Interviewer: A leucine on a target helix meets both CDR2 and CDR3 of the starting nanobody. What are the two proteins?

Designer: The target is an N-terminal phage integrase SAM-like domain-containing protein from Bacillota. Every structure and change in binding here comes from computer prediction, with nothing measured.

Interviewer: The target reads: MTFADFIQLYMKDFEERVKPSTKANKVHPIELKIILFFGKKVLEGIKPTDVHKWQNELKNYRNKNSEGYSETYLRSINNQLTAIFNYAVKYYGLKENPCHKAGTSL

The starting nanobody reads: QVQLQESGGGLVQAGGSLRLSCAASGRTDDLFAVGWFRQAPGKEREFVAAVVWIGGFTYYADSVKGRFTISRDNAKNTVFLQMNSLKPEDTAVYYCAGIVNSDTITDEEEYDYWGKGTQVTVSS

The predicted pose of the binder on its target:
Amino acid sequence: MTFADFIQLYMKDFEERVKPSTKANKVHPIELKIILFFGKKVLEGIKPTDVHKWQNELKNYRNKNSEGYSETYLRSINNQLTAIFNYAVKYYGLKENPCHKAGTSL
Amino acid sequence: QVQLQESGGGLVQAGGSLRLSCAASGRTDDLFAVGWFRQAPGKEREFVAAVVWIGGFTYYADSVKGRFTISRDNAKNTVFLQMNSLKPEDTAVYYCAGIVNSDTITDEEEYDYWGKGTQVTVSS
Repeated sequence: MTFADFIQLYMKDFEERVKPSTKANKVHPIELKIILFFGKKVLEGIKPTDVHKWQNELKNYRNKNSEGYSETYLRSINNQLTAIFNYAVKYYGLKENPCHKAGTSL
Repeated sequence: QVQLQESGGGLVQAGGSLRLSCAASGRTDDLFAVGWFRQAPGKEREFVAAVVWIGGFTYYADSVKGRFTISRDNAKNTVFLQMNSLKPEDTAVYYCAGIVNSDTITDEEEYDYWGKGTQVTVSS
């Protein structure tokens, strides 16, 4: 399954455990930046080198005002990705979390 | 290339419903998201809703949350906008648009492909 397919399963599991609020107004908790990079990749095929490349792309991003992301924001996004893969290891049979071997540049 | 074709516009009474369709053809695998924008007479074009092509995640402008639902038909490369509880303020030309390589899905300048638009008119 792709990473995007896994995120749908992840969201569905939490919806079944909690009262559905408003499906039409649901705001996805996962940052679109994660989905843009990883969404088409096969979940089990995501390597530490993919995570490292993603971290570097985020670190090097600049907006139209030449502003980059804060270190706190970068750490928050990286923690979100790590948590997603930890969930896959715990509940969906992923053997290891690729974030653990990617380094700590963030 | 991606081609987008809207349908389903028309005249409806306030409180009514319409369902817009956007048929995508061509290299649809290249899409990151499909969105709907609208432009009322004398106003700037504004974001309405988007669905991320992979994974099916949805996003809405505050003005339409709870009333509009965007969805994708996985089998037909078609995006739907179900518009309920319509108000005269929803009167506009509705445009379907596709974004390829940006996550800034609310910014019309980031969209690469555009339909011709379909008129929605809500009478009071």

Designer: Numbering runs sequentially along each chain, without an antibody scheme. That leucine is the target's L32. Mutations are in the binder, and each round builds on, and is compared with, the best design so far.

Interviewer: Take D30→S in CDR1 with Y59→E in CDR2. D30 grazes the target's K40, and Y59 rests on its L32.

Designer: Predicted affinity decreases, and no reliable pose emerges. A charge beside leucine may be costly, though either mutation could be responsible.

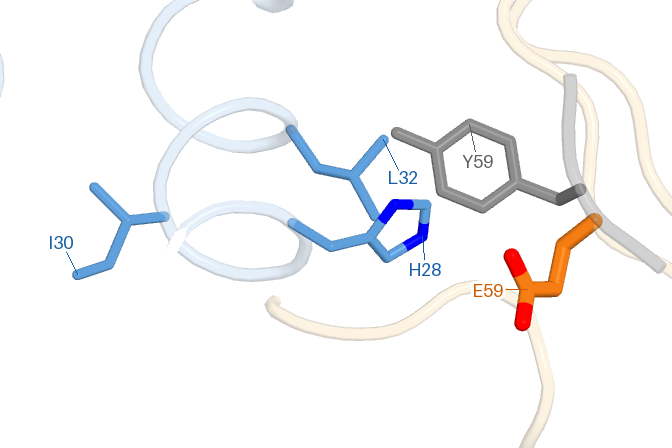
Y59→E near target H28, I30 and L32, with the old side chain gray, the new one orange and target residues blue. The close-ups each come from a single predicted structure, whose polar contacts are dashed; the text counts only contacts that most of the models share.

Interviewer: What about F32→W and Y59→W? The binder's F32, in CDR1, lies against target I35 and L36, and Y59 against L32.

Designer: The pair underperforms in silico, with no dependable placement. The larger rings may not fit together.

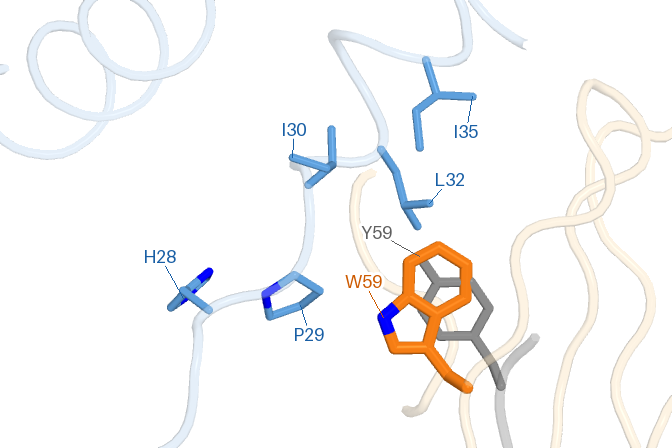
Y59→W with target H28, P29, I30, L32 and I35.

Interviewer: G55→S changes a CDR2 glycine whose backbone hydrogen-bonds to target Q8.

Designer: Predicted affinity falls and the pose is uncertain. Perhaps a hydroxyl suits the nearby nonpolar surface poorly.

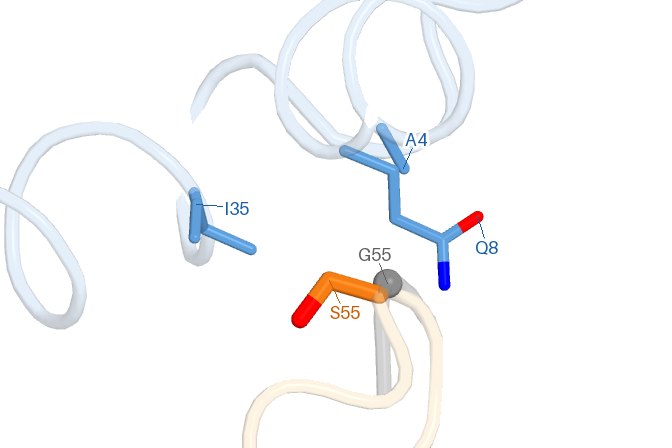
G55→S beside target A4, Q8 and I35.

Interviewer: And V52→N with Y59→N? V52, in CDR2, brushes target L32 and I35, while Y59 covers L32.

Designer: This underperforms in silico, without a convincing pose. Amides are probably poor partners for those greasy side chains.

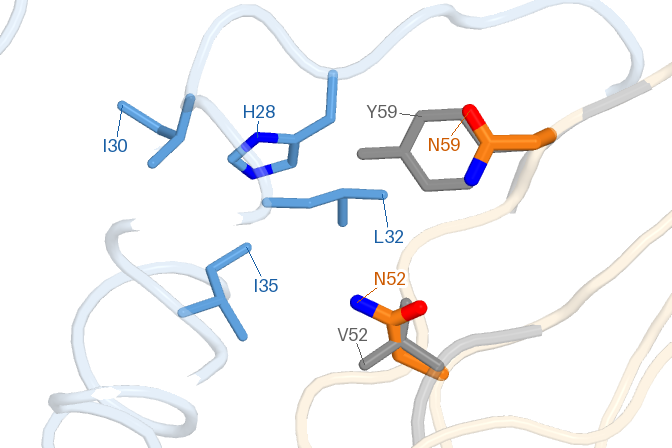
Y59→N and V52→N, overlaid on the earlier pose, with target H28, I30, L32 and I35.

Interviewer: In CDR3, N101→Y comes with D103→A. N101 skims target L36; D103 touches L32 and forms a salt bridge with K33.

Designer: Predicted affinity drops, leaving no trustworthy pose. Alanine cannot make the salt bridge, but the tyrosine may share the blame.

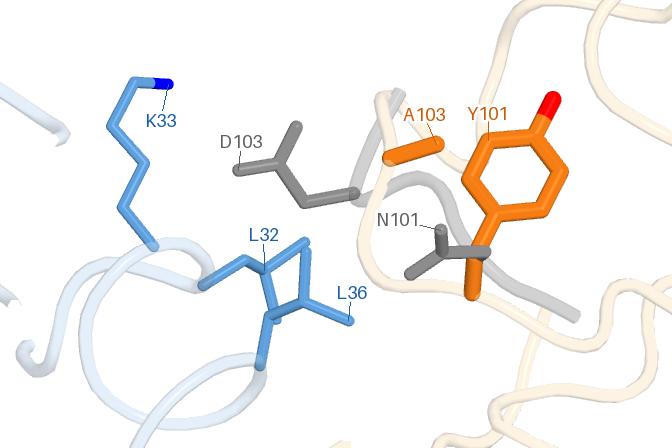
D103→A and N101→Y, overlaid on the earlier pose, with target L32, K33 and L36.

Interviewer: How does G55→I fare, at the glycine bonded to target Q8?

Designer: It underperforms in silico, so the starting design stays. With no reliable pose, I can only guess that isoleucine crowds this version of the loop.

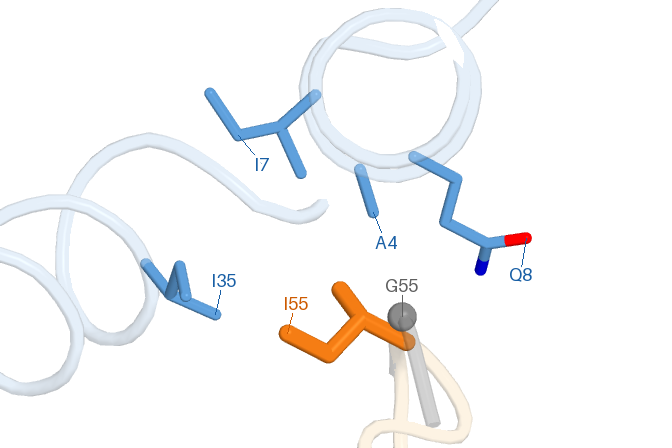
G55→I among target A4, I7, Q8 and I35.

Interviewer: N101→R alone, where asparagine just reaches target L36?

Designer: Predicted affinity increases, and the mutation is kept. Arginine also only grazes L36, but binder F57 now meets target K26, and binder E109 pairs with target K64. The benefit seems indirect.

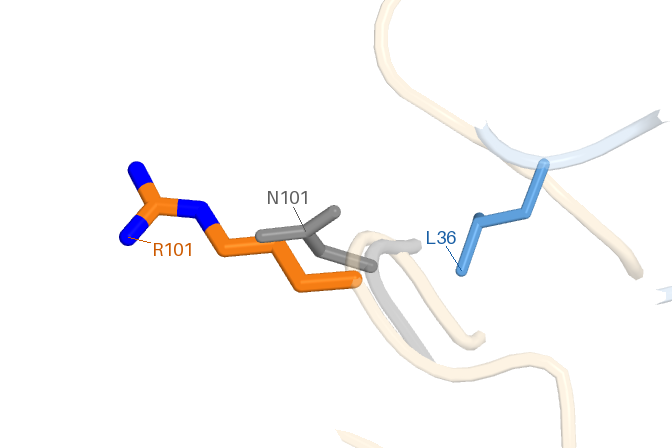
N101→R near target L36.

Interviewer: Now G55→V with F57→W, in CDR2. G55 bonds to target Q8, and F57 touches I7, Q8, N25, K26, V27 and I35.

Designer: Predicted affinity increases greatly, and both carry forward. V55 nestles against target A4, Q8 and I35, while W57 lies on H28, E31, L32 and I35. Binder V52 and Y59 gain packing, although backbone bonds to target N25 and Y59's contact with K26 disappear. Better nonpolar coverage probably helps. Since serine and isoleucine lost ground at 55, valine may depend on its size or on the new tryptophan.

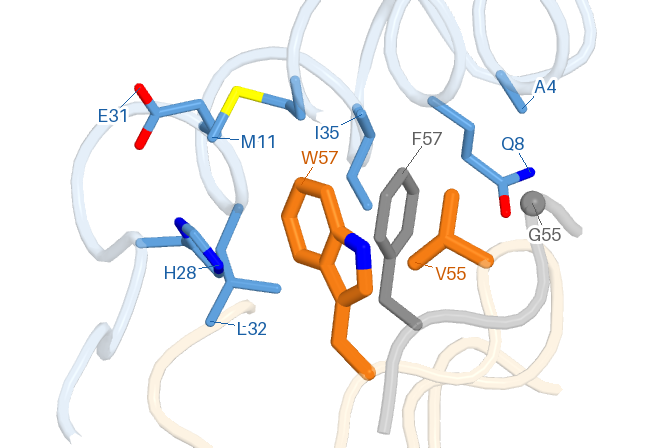
F57→W and G55→V with target A4, Q8, M11, H28, E31, L32 and I35.

Interviewer: Consider Y59→F with S102→D. Y59 now touches target V27 and L32 and hydrogen-bonds to V27's backbone; S102, in CDR3, brushes L36.

Designer: The variant underperforms badly in silico and has no credible pose. Phenylalanine lacks the hydroxyl, and aspartate brings charge near a leucine; either could matter.

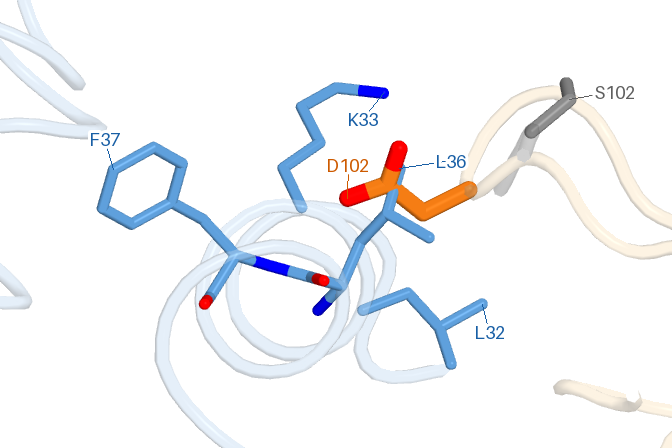
S102→D, overlaid on the earlier pose, with target L32, K33, L36 and F37.

Interviewer: What of D29→Y with Y59→T? D29, in CDR1, makes a backbone hydrogen bond to target K40, and Y59 has those same V27 and L32 contacts.

Designer: Together they outperform the best design so far in silico, and both stay. Y29 keeps the bond and adds packing against K40. T59 touches V27, while binder W57 extends onto target N25, K26 and V27. Threonine may leave the tryptophan room, and tyrosine's hydrogen bond at 59 looks dispensable.

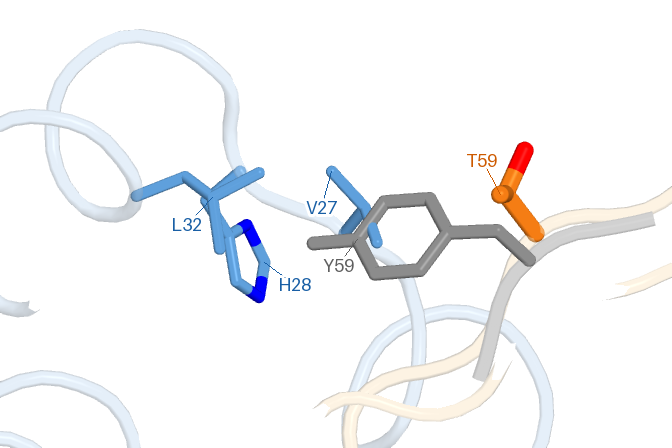
Y59→T with target V27, H28 and L32.

Interviewer: R101→N and E109→S are both in CDR3. R101 grazes target L36, and E109 forms a salt bridge with K64.

Designer: Here predicted affinity decreases. N101 still skims L36, S109 offers K64 only a hydrogen bond, and binder W57 loses target K26. That plausibly undoes the arginine's earlier benefit.

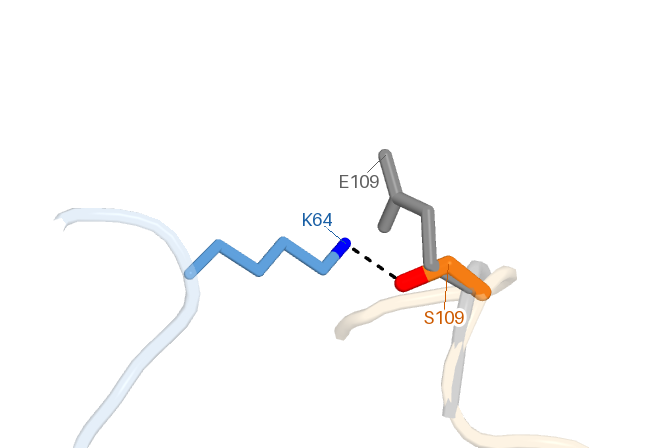
E109→S beside target K64.

Interviewer: And T58→I with S102→L? T58, in CDR2, bonds backbone to backbone with target N25 and V27, and also hydrogen-bonds to N25's backbone. S102 brushes L36.

Designer: Predicted affinity falls steeply, with no reliable pose. Losing threonine's hydroxyl may loosen that pairing, though both rounds replacing S102 have now gone badly.

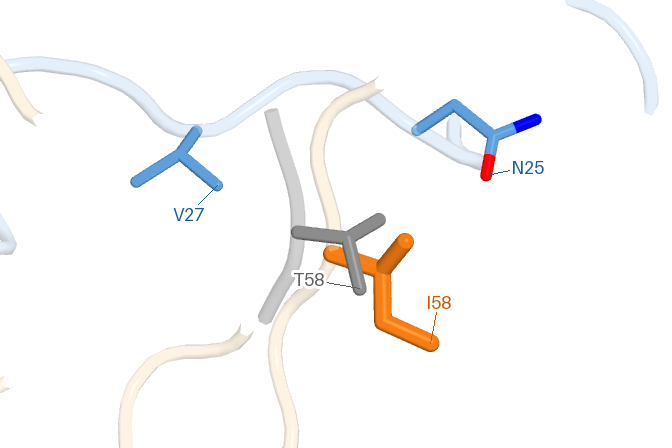
T58→I with target N25 and V27.

Interviewer: Take L31→S with D103→Y. L31, in CDR1, lightly touches target K40; D103 meets L32 and L36 and pairs with K33.

Designer: This underperforms by a wide margin in silico. S31 has no stable contact. Y103 keeps the packing, reaches target Y61 and hydrogen-bonds to Y69, but the K33 salt bridge goes. Binder Y29 also loses K40. New salt bridges, from binder D30 to target K40 and binder R101 to target E57, apparently cannot compensate.

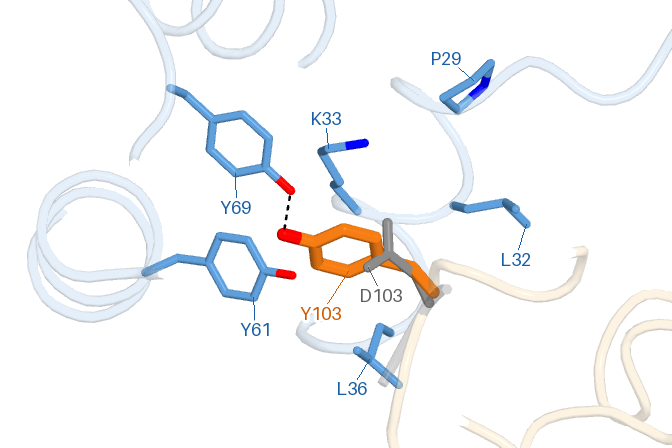
D103→Y with target P29, L32, K33, L36, Y61 and Y69.

Interviewer: How about V100→L and D103→M? V100, in CDR3, grazes target L36, and D103 holds L32, K33 and L36.

Designer: A large decrease in predicted affinity follows, and the placement is unclear. Losing the charge opposite K33 is a suspect, though not isolated.

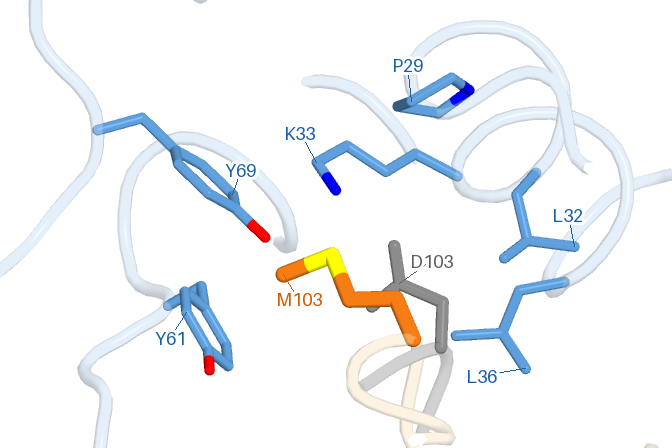
D103→M, overlaid on the earlier pose, with target P29, L32, K33, L36, Y61 and Y69.

Interviewer: W53→L comes with I105→L. W53, in CDR2, has no consistent target contact; I105, in CDR3, now only skims target V27 and L32.

Designer: Predicted affinity increases, and both are kept. L53 still makes no steady contact, but L105 settles onto target L32. Binder D107 pairs with target K64, while D103 loses its packing on K33 and keeps the salt bridge. Leucine's shape may fit better at 105, though position 53 could contribute indirectly.

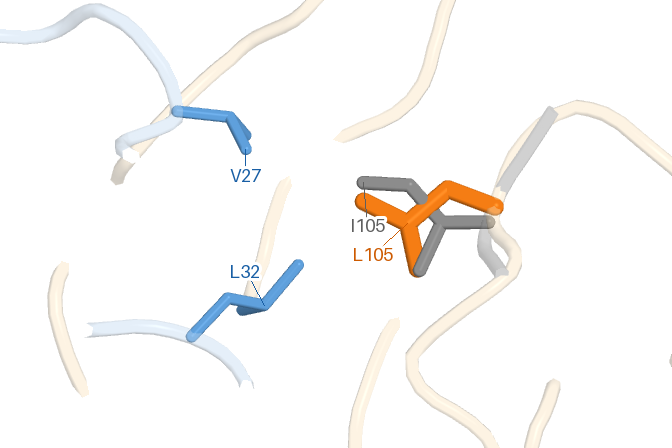
I105→L with target V27 and L32.

Interviewer: And V55→Y with D103→W? V55 sits against target A4, Q8 and I35; D103 touches L32 and L36 and pairs with K33.

Designer: They underperform severely in silico, and the pose shifts. Y55 trades target A4 for I7. W103 spreads onto L58, Y61 and Y69, hydrogen-bonding to Y69, but has no salt bridge. Binder I54 moves from target A4 to I35, V52 loses L32, and W57 loses N25. The bulky rings probably displace a better fit.

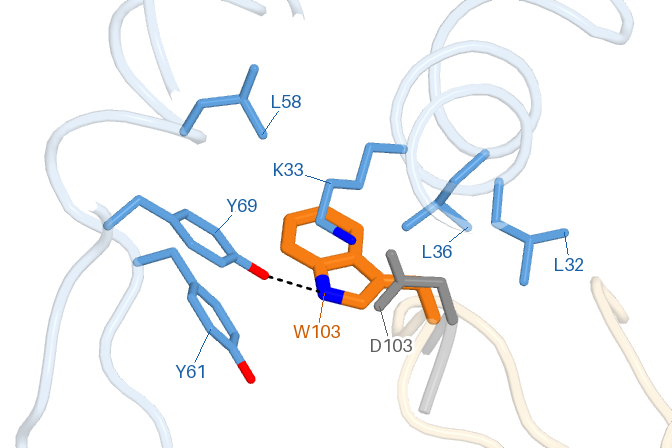
D103→W with target L32, K33, L36, L58, Y61 and Y69.

Interviewer: Which design is best overall?

Designer: The one carrying D29→Y, W53→L, G55→V, F57→W, Y59→T, N101→R and I105→L. It far outperforms the start in silico, with a confidently predicted interface.

Its sequence is: QVQLQESGGGLVQAGGSLRLSCAASGRTYDLFAVGWFRQAPGKEREFVAAVVLIVGWTTYADSVKGRFTISRDNAKNTVFLQMNSLKPEDTAVYYCAGIVRSDTLTDEEEYDYWGKGTQVTVSS

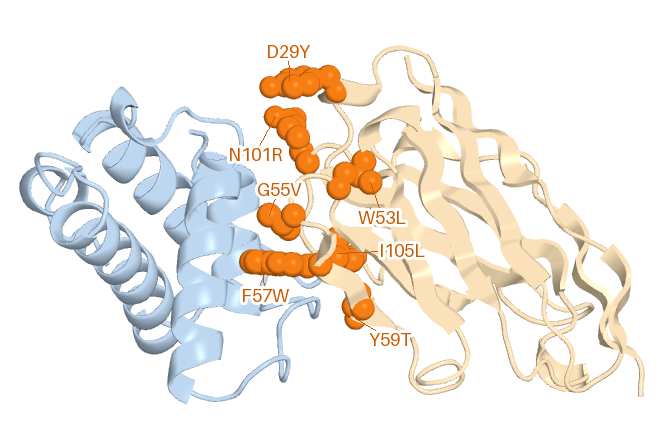
The final complex, target pale blue and binder pale orange, with side chains that differ from the start as orange spheres.

Interviewer: What does this target want from a binder?

Designer: The predictions favor nonpolar cover for target L32, I35 and L36, supplied by binder F32, V52, W57 and L105. Compact hydrophobic residues at binder 54 and 55 cover target A4, with valine at 55 favored alongside W57. Threonines at 58 and 59 meet the target's N25–V27 loop, through hydrogen bonds and packing respectively.

Among the target's lysines, K40 takes binder Y29, while K33 and K64 favor acidic partners, here D103 and D107. Arginine at binder 101 helps, apparently indirectly.

The predictions discourage serine or large side chains at 55, and replacing T58, S102 or D103, although most of that evidence comes from paired mutations. Even aromatics at 103 that reach more of the target come with lower predicted affinity.